Substitutions in a minibinder against PhoP

PhoP is a DNA-binding transcriptional regulator from Enterobacterales. The site addressed here combined helical surface, a strand and neighbouring loops, with both hydrophobic and charged side chains. The binder was a 69-residue minibinder that met this site with two helices and the loop between them.

Target sequence: MRQSTANKLTAFEYTIIETLIRNAGKVVSKDTLMLQLYPDAELRESHTIDVLMGRLRKKLQVEHDKDVITTIRGQGYRFDAS

Starting binder: PSEEEKRERKEEYLRFEKSIKETQEILARLLAGLDSEKKKKDFRRLYGLFQDVKEDNREDYEEFVRENP

Computed backbone of the complex, before any changes:
Amino acid sequence: MRQSTANKLTAFEYTIIETLIRNAGKVVSKDTLMLQLYPDAELRESHTIDVLMGRLRKKLQVEHDKDVITTIRGQGYRFDAS
Amino acid sequence: PSEEEKRERKEEYLRFEKSIKETQEILARLLAGLDSEKKKKDFRRLYGLFQDVKEDNREDYEEFVRENP
């Protein structure tokens, strides 16, 4: 079974967007997202969240002026449902 | 695969399926509260991505079951 497009979510991308949606309207820190991806406290790749967020945004096609995911500089990310 | 490995694979499948369904339910509730058609279209697209993940997950599991009766 061949994957149809590059727009499918990977397991890590899924975990990020799931976490943001479950906390819609609230800022979710990068540290919190890291713990969702690596629950055994393997915290050596914090830059991974920024890379995965970029890939996720491209798959969601939310690079326009009304973004469903907002970067809160210095704090984290928020899923905007309003 | 061992019987333990088959059981673990089934549990993994069921947990992921439940997670996807719960997230889709949250999206549906949020969608009902939106008054912008553009935002509704964005949320419907996101819902579709979760539907694609759910379909792929089920197809992968069904293939595993067929190959390991």

All structures were computed, and every effect on binding is a prediction drawn from them, not a measurement. Each binder mutant was made from and compared with the best design so far, called the reference, which at first was the starting binder.

Val53Phe changed a residue in the binder's second helix that rested against the target's Leu9. Predicted binding improved over the reference, and the substitution was carried forward. The phenylalanine kept that contact and also reached the target's Ala11 and Tyr14, while the binder's Thr23 gained a hydrogen bond to that tyrosine. The ring probably covered surface that valine was too short to reach.

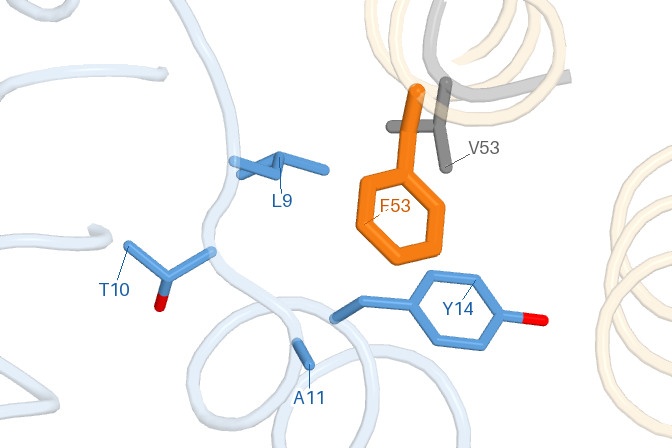
Val53Phe is shown with the old side chain in gray, the new one in orange, and the target's Leu9, Thr10, Ala11 and Tyr14 in blue. Only one of the repeated predictions is pictured each time, with dashes for its possible hydrogen bonds; the text follows the consensus of the predictions, so the two can differ.

Phe53Met replaced that ring and came with Val65Met, at a position without lasting target contact. The pair did not appreciably change predicted binding, so the reference stayed. Methionine still touched the target's Leu9 and Tyr14, though not Ala11, suggesting that a long, flexible side chain could do much of the ring's work.

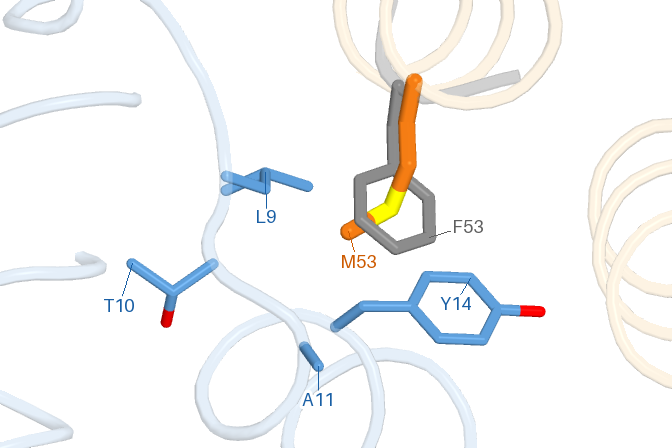
Phe53Met is shown beside the target's Leu9, Thr10, Ala11 and Tyr14.

Ser19Leu and Leu49His were made together. Ser19, in the first helix, had hydrogen-bonded to the target's Tyr14 and Glu18, and Leu49, in the second, had lain against its Leu9 and Leu60. The mutant's affinity was estimated to be far lower than that of the reference. On the target, the new leucine merely touched Glu18 and the histidine kept only Leu60. The binder's Ile20 and Thr23 also lost their hydrogen bonds to the target's Tyr14. Both the broken polar network and a polar ring among leucines could have contributed, and their effects were not separated.

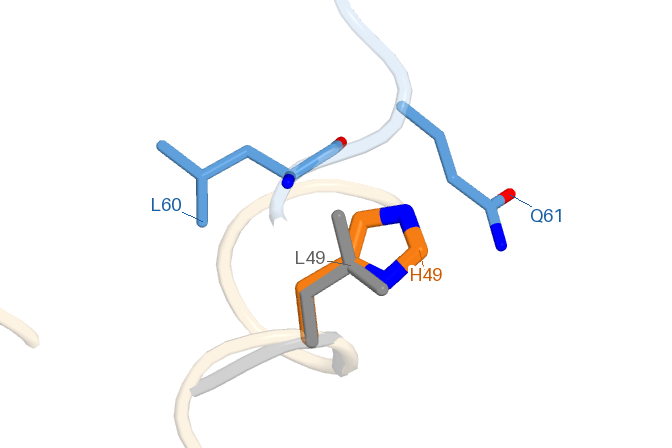
Leu49His is shown near the target's Leu60 and Gln61, with the old binder laid onto the new pose.

Ile20Gln altered a first-helix residue that lay against the target's Tyr14 and made a backbone hydrogen bond with it. This amounted to a downgrade in predicted binding. Glutamine still touched the tyrosine, but the hydrogen bonds to it from binder positions 19, 20 and 23 disappeared. New ones to the target's Glu18 and Arg22 apparently did not compensate. Isoleucine may have helped seat the helix against the tyrosine.

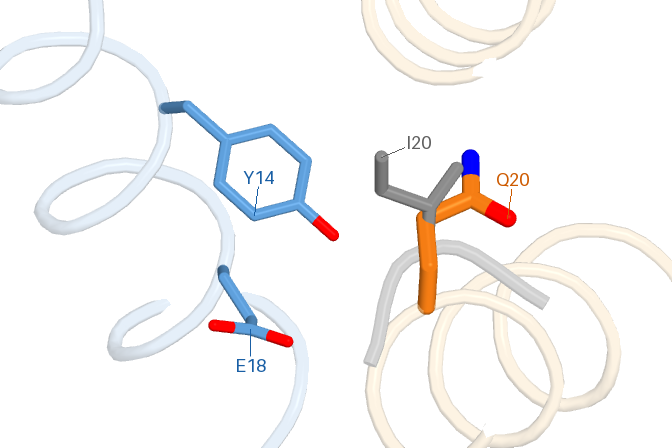
Ile20Gln is shown with the target's Tyr14 and Glu18.

Phe50Leu removed a second-helix ring that touched the target's Leu9, Tyr14, Ile17 and Ile21. Modelled binding improved, and this mutant became the reference. Of those partners, leucine kept only Tyr14, while the binder's Leu30 gained contact with the target's Phe79. The local contacts did not explain the gain, although a smaller side chain may have let the helices settle more comfortably.

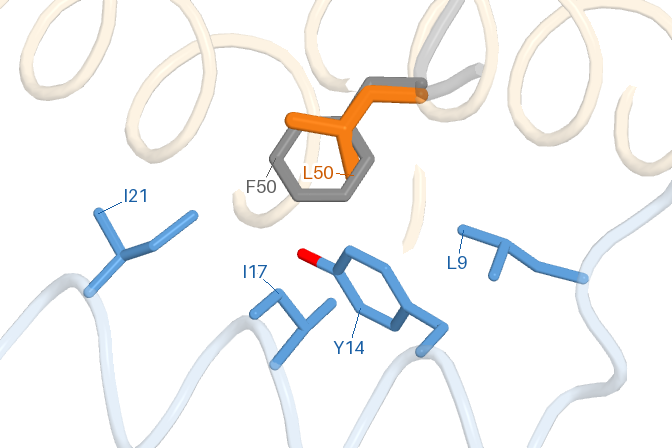
Phe50Leu is shown among the target's Leu9, Tyr14, Ile17 and Ile21.

Leu46Val shortened a second-helix side chain that met the target's Ile17, Leu60 and Phe79. It made no clear difference to predicted binding and was not kept. Valine reached only the target's Leu60, and the binder's Leu30 lost its contact with the target's Phe79. Why the lost packing cost so little was unclear.

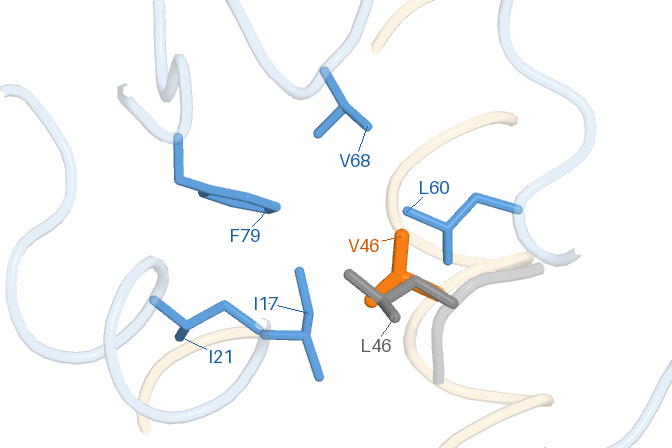
Leu46Val is shown with the target's Ile17, Ile21, Leu60, Val68 and Phe79.

Leu49Ile reshaped a side chain lying against the target's Leu9, Lys59 and Leu60. The mutant's affinity was estimated to be close to that of the reference, which was retained. Isoleucine gave up the lysine but held both leucines, and a few contacts shifted elsewhere. Its similar size and hydrophobicity probably made it an adequate replacement.

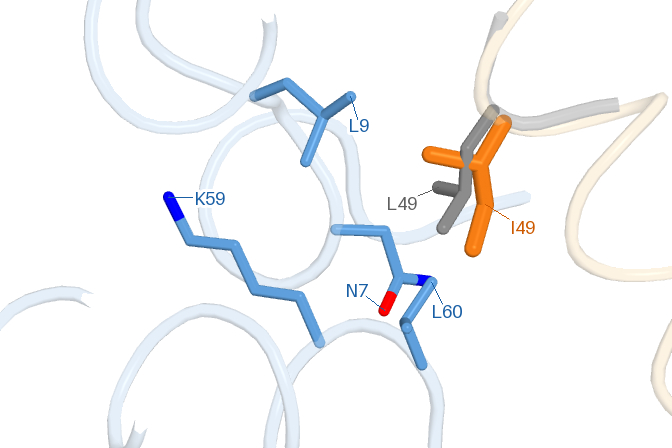
Leu49Ile is shown beside the target's Asn7, Leu9, Lys59 and Leu60.

Asp56Ile replaced a second-helix residue that touched the target's Lys8 and formed a salt bridge with it. The substitution was neutral for predicted binding and was set aside. Isoleucine still lay against the lysine, without the charge pairing. The salt bridge may have been worth little, as is common where water competes for the charges.

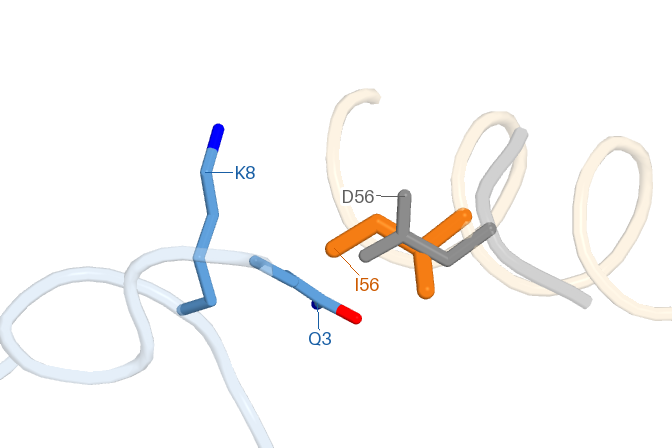
Asp56Ile is shown with the target's Gln3 and Lys8.

Leu50Phe was combined with Phe53Met. Both old residues had touched the target's Tyr14, and the phenylalanine had also covered its Leu9 and Ala11. Computed binding deteriorated relative to the reference. The restored ring at position 50 regained the target's Leu9, Ile17 and Ile21, while the methionine met its Leu9, Thr10 and Tyr14. Leu50Phe was the likelier cause, since it reversed a substitution that had been favorable on its own.

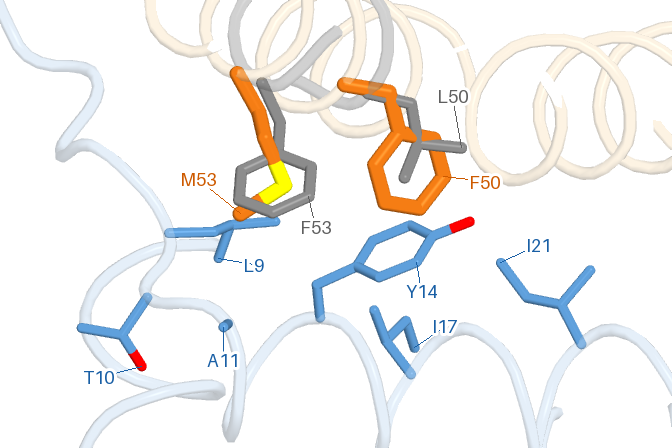
Leu50Phe and Phe53Met are shown with the target's Leu9, Thr10, Ala11, Tyr14, Ile17 and Ile21.

Leu34Thr changed a binder loop residue resting on the target's Ala81 and Ser82, while Phe53Trp enlarged the ring over its Leu9, Ala11 and Tyr14. Together they hurt predicted binding. Threonine only grazed the target's Ala81, whereas tryptophan kept the old ring's partners and added the target's Thr10. Looser loop packing, an oversized ring, or both could have been responsible.

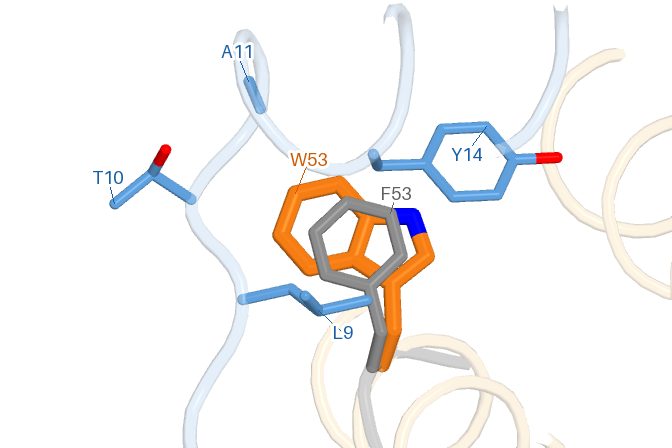
Phe53Trp is shown against the target's Leu9, Thr10, Ala11 and Tyr14.

Glu17Gln, at a first-helix position with no persistent target contact, was paired with Phe53His, which changed the same ring. Affinity was estimated to be near that of the reference, and neither substitution was kept. Histidine lay against the target's Tyr14 and hydrogen-bonded to the backbone of its Leu9. That bond may have offset the loss of hydrophobic packing.

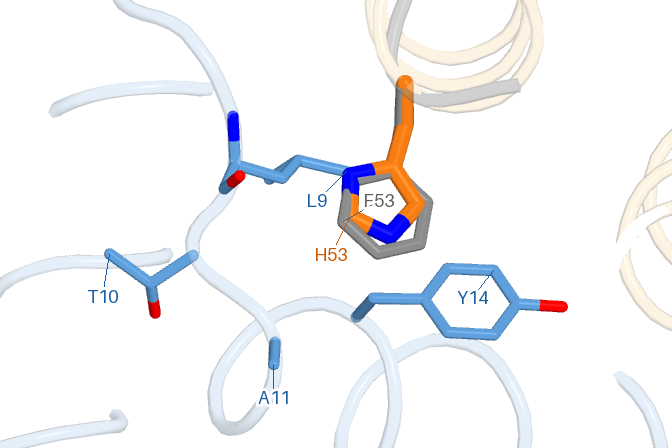
Phe53His is shown with the target's Leu9, Thr10, Ala11 and Tyr14.

Asp56Tyr put an aromatic residue in place of the aspartate paired with the target's Lys8. It counted as neutral for modelled binding, leaving the reference unchanged. Tyrosine found no stable partner on the target, which again suggested that the salt bridge was dispensable.

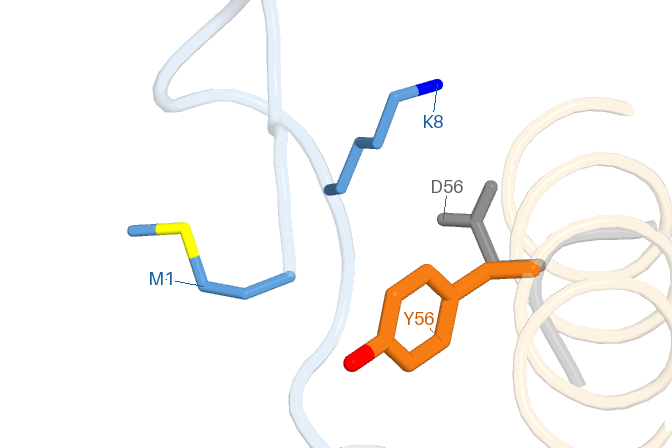
Asp56Tyr is shown with the target's Met1 and Lys8.

Asp35Lys and Asp42Val removed two acidic side chains. The binder's Asp35, in the loop, had no lasting target contact, while its Asp42, in the second helix, touched the target's Val68 and sat near its negatively charged Asp67. Predicted binding improved over the reference, and both substitutions were carried forward. The new valine nestled against the target's Val62 and Val68, and the lysine stayed free. Trading charge repulsion for hydrophobic contact was a plausible reason, but Asp35Lys could also have helped through longer-range electrostatics, and neither was tried alone.

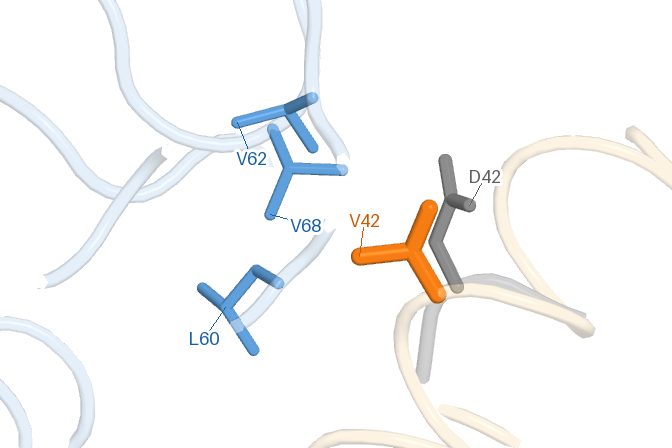
Asp42Val is shown beside the target's Leu60, Val62 and Val68.

Leu30Met, at a first-helix residue touching the target's Phe79 and Ala81, came with Phe53Met, over its Leu9, Ala11 and Tyr14. The pair left predicted binding about the same and was not adopted. The binder's Met30 kept the leucine's partners, and its Met53 exchanged the target's Ala11 for Thr10. Methionine seemed to preserve enough hydrophobic contact at both positions, even though a salt bridge from the binder's Lys38 to the target's Asp67 was lost.

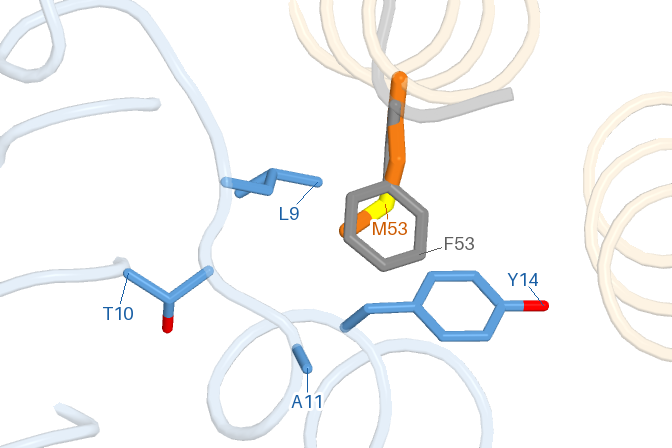
Phe53Met is shown next to the target's Leu9, Thr10, Ala11 and Tyr14.

Ala32Glu added a charge at a first-helix position that did not engage the target. The mutant's estimated affinity was similar to that of the reference, which stayed in place. Glutamate made no lasting contact either, probably because the position lay away from the interface.

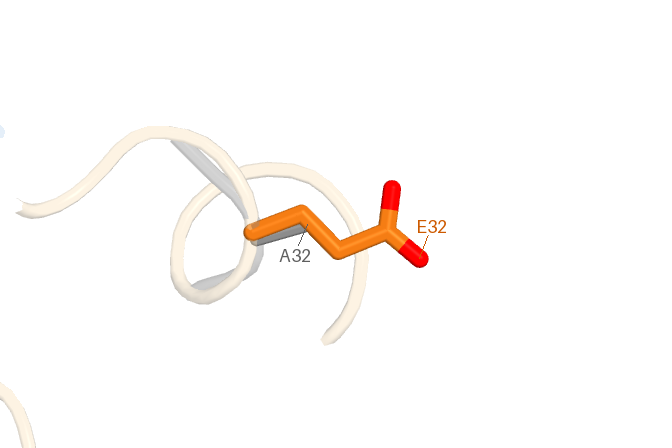
Ala32Glu is shown with no target residue close enough to be drawn.

Asp56Ala cut the partner of the target's Lys8 down to a methyl side chain. This was a neutral substitution for predicted binding and was not kept. Alanine had no sustained contact with the target, so, as with isoleucine and tyrosine, losing the charge appeared to matter little.

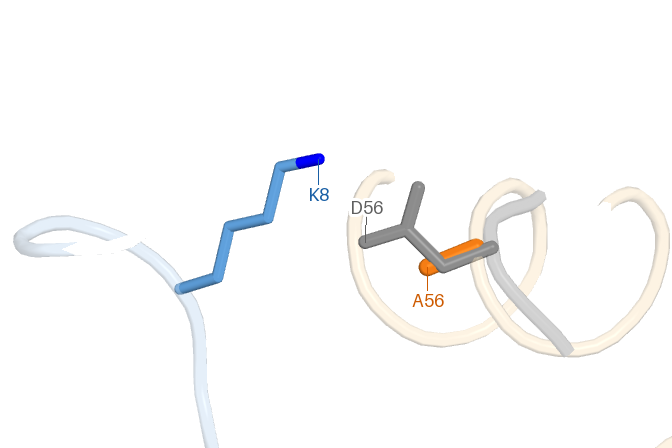
Asp56Ala is shown with the target's Lys8.

The best design overall carried Asp35Lys, Asp42Val, Phe50Leu and Val53Phe. It was predicted to bind far better than the starting binder, and its interface was modelled with confidence.

Final binder: PSEEEKRERKEEYLRFEKSIKETQEILARLLAGLKSEKKKKVFRRLYGLLQDFKEDNREDYEEFVRENP

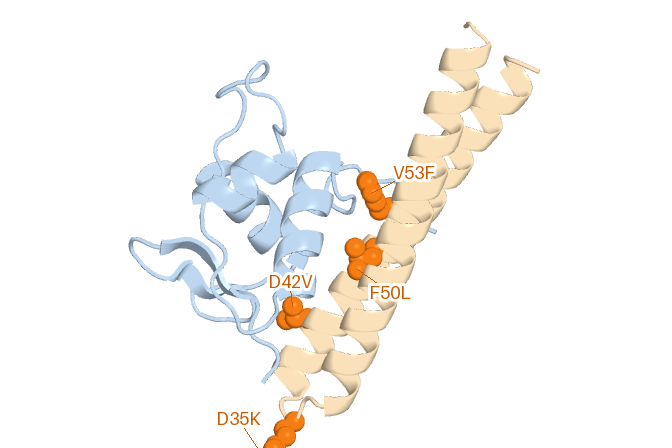
The whole final complex is shown with the target in pale blue, the binder in pale orange, and the side chains that differ from the start as orange spheres.

The predictions favored a binder that surrounded the target's Tyr14. On the first helix, that meant a small hydrogen-bonding residue at position 19 and a hydrophobic one at 20, alongside Phe16 and Thr23. On the second, it meant leucine rather than phenylalanine at 50, and a side chain at 53 long enough to reach the tyrosine. Phenylalanine served there, and mutants with methionine or histidine could match it. Farther along the site, the favored design placed hydrophobic residues at binder positions 27, 30, 34, 43 and 46 around the target's Phe79 and Ala81, although valine was tolerated at 46. The predictions also favored leucine or isoleucine at 49, and valine at 42 together with lysine at 35.

Binder positions 32 and 56 accepted every substitution tried. The predictions argued against disturbing the hydrogen bonds to the target's Tyr14 or keeping a bulky ring at binder position 50. Less certainly, because the evidence came from paired substitutions, they also disfavored an acid at 42 near the target's Asp67, polar residues at 34 and 49, and tryptophan at 53.